The target was a CENP-V/GFA domain-containing protein from Gammaproteobacteria, with the sequence: MNGKCLCGLTRFKLNIPRIRAYQCHCSLCRMQSGTASNLGTIVEAKDFEWQSGIHHIKSWVKDTGFTSDFCTNCGSPVPNKLRGMDFYWVPVGAMDASVQVEVVAHLCTNSKVNWVPIPLIATRYGDLPNVAEFIKKLNTF

The starting design was a 77-residue minibinder, with the sequence: GITEALEEALEILMKNYAKMSEEEQKELLDEAAKEATEEEIEEYLKEVRKAGSRDYGLEFSMFTQLEMLKIVERRRQ

This is the structural model for those sequences.
Amino acid sequence: MNGKCLCGLTRFKLNIPRIRAYQCHCSLCRMQSGTASNLGTIVEAKDFEWQSGIHHIKSWVKDTGFTSDFCTNCGSPVPNKLRGMDFYWVPVGAMDASVQVEVVAHLCTNSKVNWVPIPLIATRYGDLPNVAEFIKKLNTF
Amino acid sequence: GITEALEEALEILMKNYAKMSEEEQKELLDEAAKEATEEEIEEYLKEVRKAGSRDYGLEFSMFTQLEMLKIVERRRQ
């Protein structure tokens, strides 16, 4: 599966059969993405490959450690390696539109805005989830 | 409740996470959990998940929880 920033200078590949994604409704994710929630996934580092343009990436880190990596040419969010872990965070909107995506969790629903609904059958976490359950939910194929 | 050592560790991490090395973070958690029961660690993880949702994000939550689970697993062996 291929992904890129808006201008195409930054390119990456995921070596997984499909994407299981989450939507995070926390205020940090809303401000970073500019939308009601940030739609992301976490993949094992062995399943992630940079293909080009990593020298176009800038990392901004909030004083609390919240990280926003983006392409310096177009401003698009791009993947980042999670500190101290063999995982990459991936903005699912950067993936080719043909990829198969299932949203498997809504996180931080205690901070959700009122103007965008969540499906009634959606799995919901008021805050962040138990990490073992979360990793399993995203990486079970 | 969580122990005083785990409360102090959470406070230190929340104030300094971005400034600490990965090794310093692991050492802090190892030391703080040293005398904690599994129940006290579970209560601590609930606080970590709340902190992550409010100010610190998913990476902070995942890192801290994974390190504490490693500590629990080592004790069970």
């Amino acid at each position: 599966m291929n992904g890129k920033c808006l201008c195409g200078l930054t390119r990456f590949k995921l070596n997984i059969p499909r994407i299981r994604a989450y939507q995070c409704h926390c205020s940090l994710c809303r401000m970073q993405s500019g939308t009601a929630s940030n739609l992301g996934t976490i993949v094992e580092a062995k399943d992630f490959e940079w293909q080009s343009g990593i020298h176009h990436i800038k990392s901004w880190v909030k004083d609390t450690g919240f990280t926003s990596d983006f392409c310096t040419n177009c401003g698009s969010p791009v993947p980042n390696k999670l500190r101290g872990m063999d995982f990459y965070w991936v903005p699912v909107g950067a993936m080719d539109a043909s990829v198969q995506v299932e949203v498997v969790a809504h996180l931080c629903t205690n901070s959700k805005v009122n103007w965008v609904p969540i499906p009634l059958i959606a799995t919901r976490y008021g805050d962040l989830p138990n990490v073992a359950e979360f990793i399993k939910k995203l990486n079970t194929f | 409740g969580i122990t005083e050592a785990l409360e102090e560790a959470l406070e230190i991490l929340m104030k300094n996470y971005a400034k600490m090395s990965e090794e310093e973070q692991k050492e802090l958690l190892d030391e703080a959990a040293k005398e904690a029961t599994e129940e006290e660690i579970e209560e601590y993880l609930k606080e970590v998940r709340k902190a992550g949702s409010r100010d610190y994000g998913l990476e902070f939550s995942m890192f801290t929880q994974l390190e504490m689970l490693k500590i629990v697993e080592r004790r069970r062996q």

The site on the target combined a nonpolar patch (Ile42, Leu82, Met85, Val131, Phe134 and Ile135) with loops around Thr64, Arg83 and Asp127. The binder approached it mainly through its third and fourth helices. All structures and effects described here came from computational prediction, and real binding may differ.

The first step put methionine in place of the binder's Gly52 and asparagine in place of Leu69. Gly52 had only grazed the target's Leu128, and Leu69 its Val131 and Ala132. The pair was predicted to impair binding severely, and no reliable complex emerged. Methionine may have lacked room, or asparagine may have destabilized the fourth helix, but the effects could not be separated.

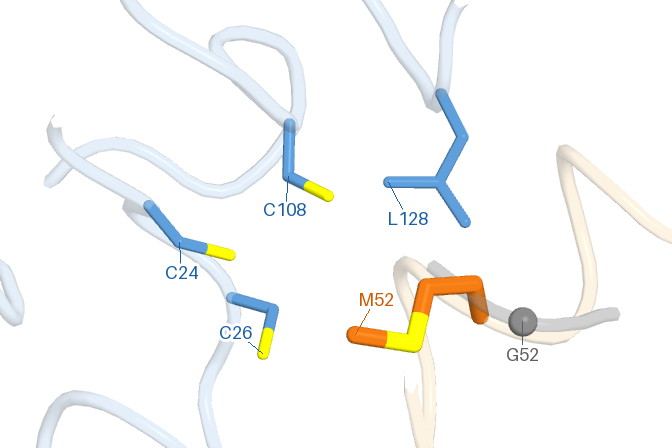
Methionine in place of Gly52 near Cys24, Cys26, Cys108 and Leu128, with the old residue gray, the new one orange and target residues blue. These views use one predicted model apiece and draw its polar contacts as dashes; the text goes by what most predictions agree on, which may be fewer bonds.

Next came isoleucine in place of the binder's Phe63, which lay against the target's Gly84 and Met85. This was predicted to weaken binding. Isoleucine touched Arg83 and Met85, while the binder's Glu22 lost its packing on Gly84 and Glu59 its packing on Arg83. A side chain branched close to the backbone may have fitted this helical position poorly.

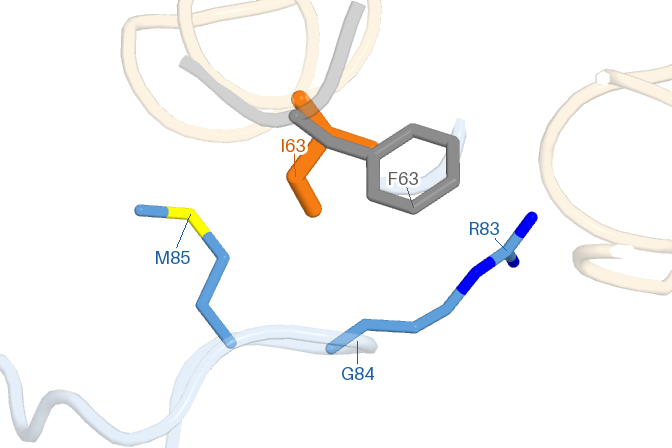
Isoleucine in place of Phe63, with the target's Arg83, Gly84 and Met85.

Glycine was then tried in place of Lys50, which rested on the target's Asp127. The prediction was for much weaker binding, with no dependable placement of the binder. Glycine removed a positive charge beside an acidic residue and tends to loosen helices, and either effect could have contributed.

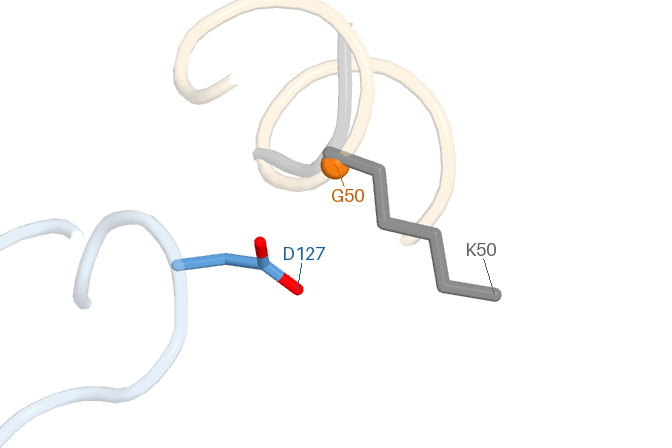
Glycine in place of Lys50, with the target's Asp127.

In the second helix, valine was introduced in place of Glu22, a neighbor of the target's Gly84. The substitution was predicted to improve binding and entered the working design. Valine packed against both Arg83 and Gly84, and the binder's Leu69 settled onto Val131, although Tyr17 lost a backbone hydrogen bond to Arg83 and Met62 its contact with Ile135. A small nonpolar group probably covered this loop at less cost than a carboxylate, which must shed water to pack closely.

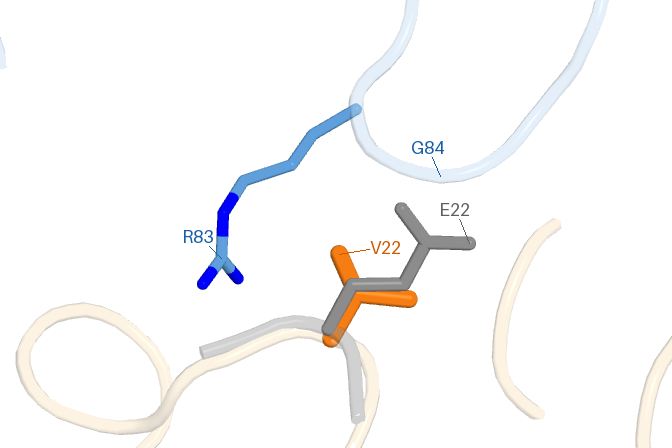
Valine in place of Glu22, with the target's Arg83 and Gly84.

The following step placed asparagine at the binder's position 63, in place of the phenylalanine covering Gly84 and Met85. Predicted binding was essentially unchanged, and phenylalanine stayed. Asparagine gave up that packing but formed a hydrogen bond to the backbone of the target's Arg83, and the binder's Tyr17 regained its own bond to that residue. The polar contacts may have offset the lost ring.

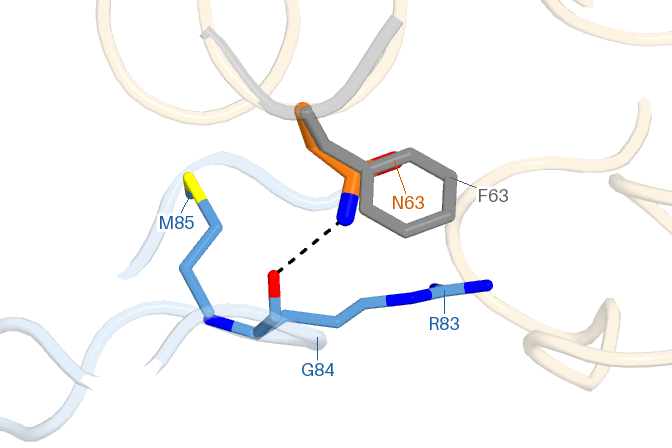
Asparagine in place of Phe63, with the target's Arg83, Gly84 and Met85.

Tryptophan was tested in place of Glu59, which packed against the target's Leu82 and Arg83 and hydrogen-bonded to the Arg83 backbone. It was predicted to impair binding greatly. The indole reached Phe66, Leu82 and Trp89, but the hydrogen bond disappeared, and the binder's Arg49, Leu58 and Ser61 parted from Asn130, Phe134 and Leu128, respectively. The bulky ring probably shifted the helix off its seat.

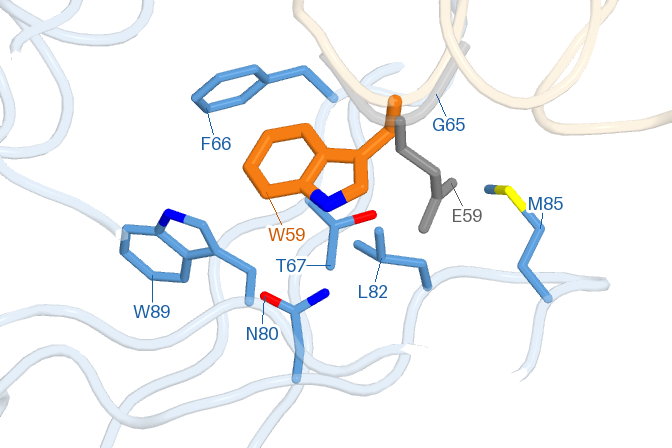
Tryptophan in place of Glu59, with target residues including Phe66, Leu82 and Trp89.

Two substitutions followed together: isoleucine in place of Gln25, which just brushed the target's Arg83, and phenylalanine in place of Tyr56, which lay on its Thr64. They were predicted to strengthen binding, and both joined Val22 in the working design. Each kept its predecessor's contact. Elsewhere, the binder's Glu59 formed a salt bridge with Arg83, Tyr17 recovered its backbone hydrogen bond, and Met62 returned to Ile135. Removing polar groups may have let the interface settle, though neither substitution could be credited alone.

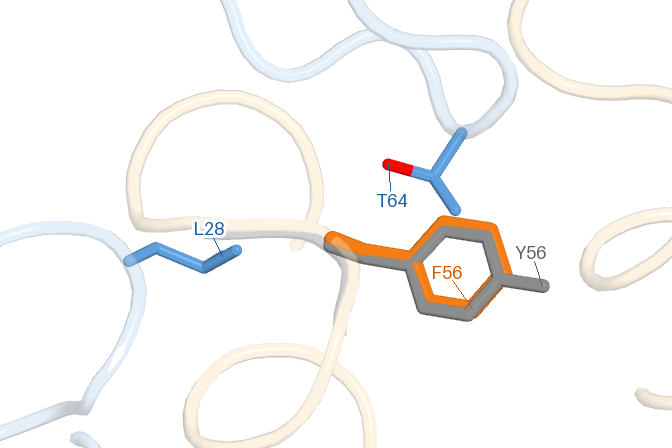
Phenylalanine in place of Tyr56, with the target's Leu28 and Thr64.

The third helix then received glutamate in place of Arg49 and phenylalanine in place of Ser53. Arg49 had run along the target's Leu128, Pro129 and Asn130, while Ser53 touched Cys108 and Asp127 and hydrogen-bonded to the latter. Together they were predicted to weaken binding sharply. Glutamate scarcely reached the loop, phenylalanine added a Leu128 contact but lost the hydrogen bond, and the binder's Lys50 left Asp127. Charge reversal near an aspartate and crowding at position 53 were both plausible causes.

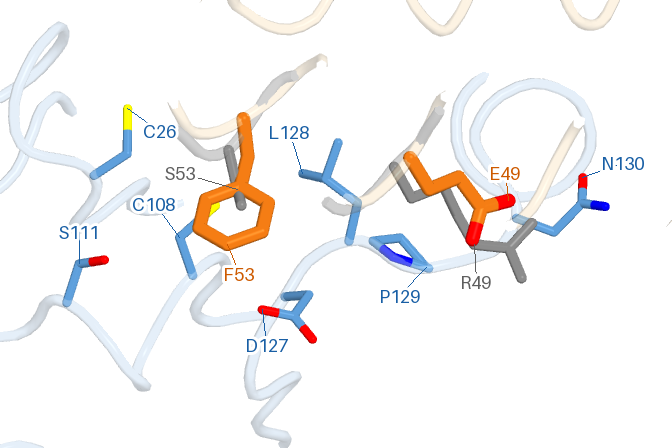
Glutamate in place of Arg49 and phenylalanine in place of Ser53, with target residues including Cys108 and Asp127 through Asn130.

Another step combined isoleucine in place of Ser53, the hydrogen-bond partner of the target's Asp127, with leucine in place of Ser61, which touched Leu128. A large impairment of binding was predicted. Ile53 contacted Cys26, Cys108 and Asp127 without a hydrogen bond, and Leu61 stayed on Leu128. The binder's Arg49 lost Pro129 and Asn130, while Tyr17 and Ala18 made backbone bonds to the target's Asp63, suggesting that one or both larger side chains had tilted the binder.

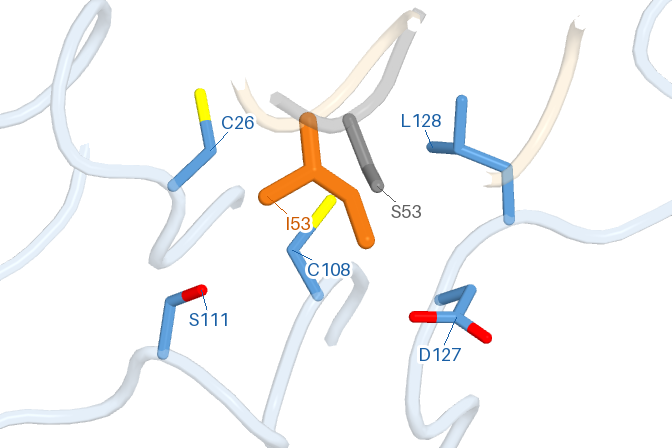
Isoleucine in place of Ser53, with target residues including Cys26, Cys108 and Asp127.

Isoleucine was next put in place of Arg54, which made only glancing contact with the target's Ser27 and Leu28. Binding was predicted to stay about the same, and arginine was kept. Isoleucine remained equally peripheral, which probably explained the tolerance; a new backbone hydrogen bond between the binder's Arg49 and Leu128 brought no evident benefit.

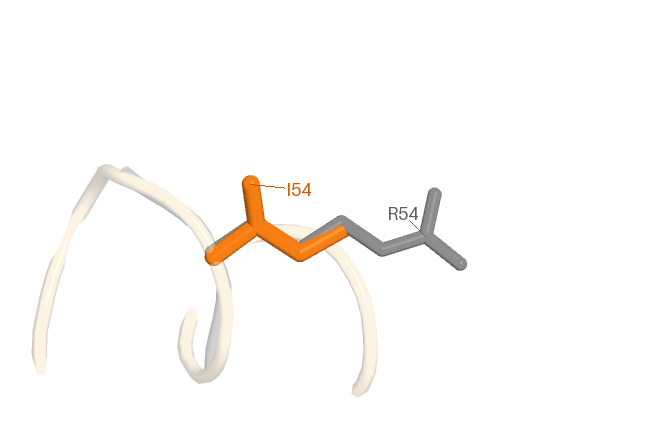
Isoleucine in place of Arg54, with no target residue near enough to be shown.

Methionine was introduced in place of Gln65, which packed against the target's Val131 and hydrogen-bonded to the backbone at Pro129 and Val131. This was predicted to weaken binding substantially. Methionine touched Asn130 and Val131 but made neither bond, and the binder's Arg49 and Lys50 lost contacts along the same loop. Since the two side chains are similar in length, the amide, able both to donate and to accept hydrogen bonds, was probably what mattered.

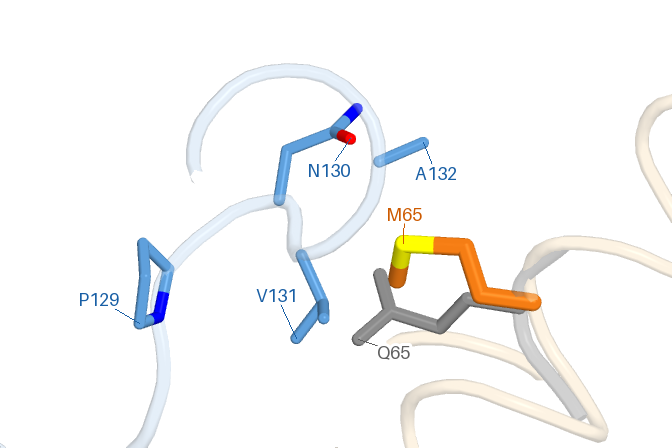
Methionine in place of Gln65, with the target's Pro129, Asn130, Val131 and Ala132.

Histidine was then tried in place of Phe56, whose ring lay on the target's Thr64. Little change in binding was predicted, so the working design retained phenylalanine. Histidine kept the Thr64 contact, suggesting that more than one kind of ring could serve. The salt bridge from the binder's Glu59 to Arg83 was lost, so it appeared not to be essential.

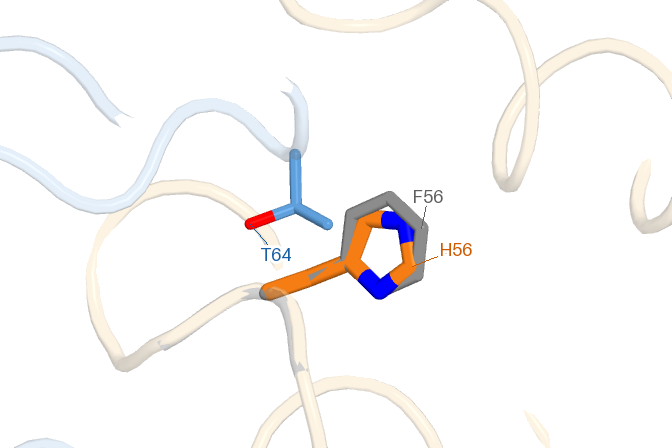
Histidine in place of Phe56, with the target's Thr64.

A further step paired methionine in place of Ser53 with tryptophan in place of Met62. The serine sat against the target's Cys108 and Asp127, and Met62 reached into the nonpolar patch, touching Ile42, Leu82, Met85, Phe87, Val131, Phe134 and Ile135. The combination was predicted to impair binding heavily. Met53 reached Asn110 but made no hydrogen bond to Asp127, and Trp62 exchanged Leu82 for Leu138. The binder's Leu58 and Leu66 lost Leu128 and Met85, respectively, as though added bulk at either position had propped the surfaces apart.

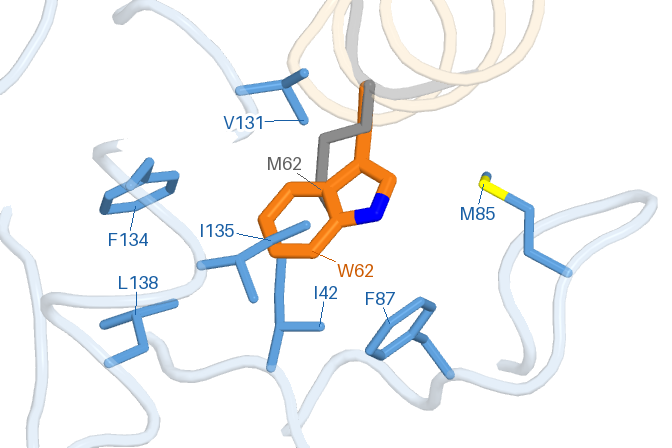
Tryptophan in place of Met62, with target residues including Ile42, Met85, Phe87, Phe134 and Leu138.

In the first helix, aspartate was tested in place of Tyr17, which covered the target's Gly65 and made a backbone hydrogen bond to Arg83. Binding was predicted to weaken markedly. Aspartate kept that bond, touched Thr64 and hydrogen-bonded to the Gly65 backbone, but the binder's Met20 and Glu59 lost their backbone bond and salt bridge, respectively, to Arg83. A short, charged side chain was probably a poor replacement for a flat ring over glycine.

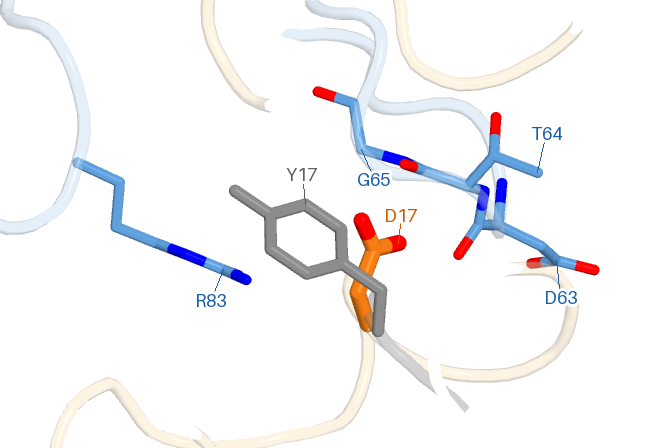
Aspartate in place of Tyr17, with the target's Asp63, Thr64, Gly65 and Arg83.

Leucine was put in place of Met62, the binder residue spanning the nonpolar patch from Ile42 to Ile135. It was predicted to impair binding strongly. Leucine touched only the target's Met85 and Phe134, and the binder's Ser61 and Leu66 drew away from Leu128 and Ile135. Hydrophobicity alone seemed insufficient: the patch probably required the reach and flexibility of an unbranched chain.

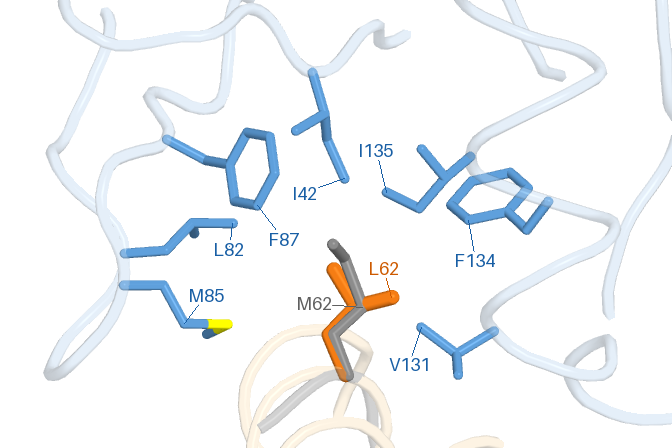
Leucine in place of Met62, with target residues including Ile42, Leu82, Met85, Phe87 and Phe134.

Leucine was also tried in place of Phe63, which lay over the target's Gly84 and Met85. The predicted effect on binding was negligible, and the substitution was not adopted. Leucine preserved both contacts. Like asparagine, it branches farther from the backbone than isoleucine, which may explain why both were tolerated, although isoleucine had been tested in an earlier design.

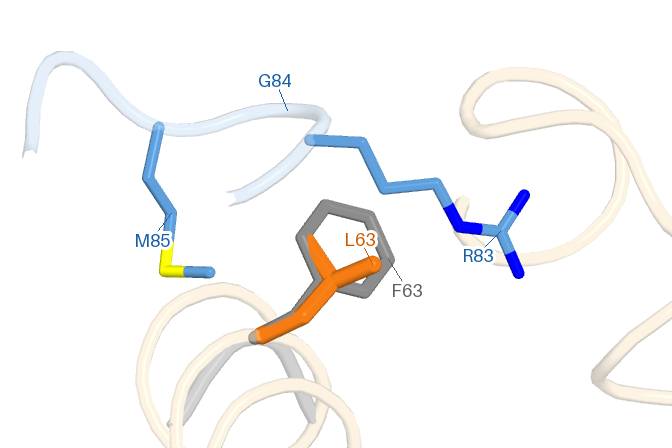
Leucine in place of Phe63, with the target's Arg83, Gly84 and Met85.

The best design carried valine in place of Glu22, isoleucine in place of Gln25 and phenylalanine in place of Tyr56. It had a confidently modelled interface and was predicted to bind far more strongly than the starting design.

Its sequence was: GITEALEEALEILMKNYAKMSVEEIKELLDEAAKEATEEEIEEYLKEVRKAGSRDFGLEFSMFTQLEMLKIVERRRQ

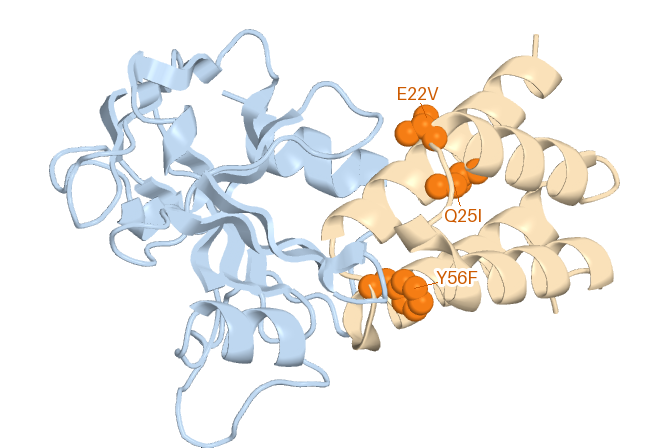
The final complex, with the target pale blue, the binder pale orange and the side chains that differ from the start as orange spheres.

Overall, the predictions favored a binder whose fourth helix laid a flexible Met62 into the target's nonpolar patch, flanked by Leu58 and Leu66, with Gln65 and Glu59 hydrogen-bonding to the target's backbone on either side. They also favored Lys50 beside Asp127, the ring of Tyr17 over Gly65, and a small nonpolar residue at position 22 against Arg83 and Gly84. Ile25 and Phe56 were favored as a pair. Keeping Arg49, Gly52, Ser53, Ser61 and Leu69 looked prudent, although these were only changed in combinations. Positions 54, 56 and 63 allowed some variety, excepting isoleucine at 63. The predictions disfavored added bulk at tightly fitted positions, a branched side chain at 62, glycine at 50, aspartate at 17, and trading the hydrogen bonds of positions 59 and 65 for nonpolar contact.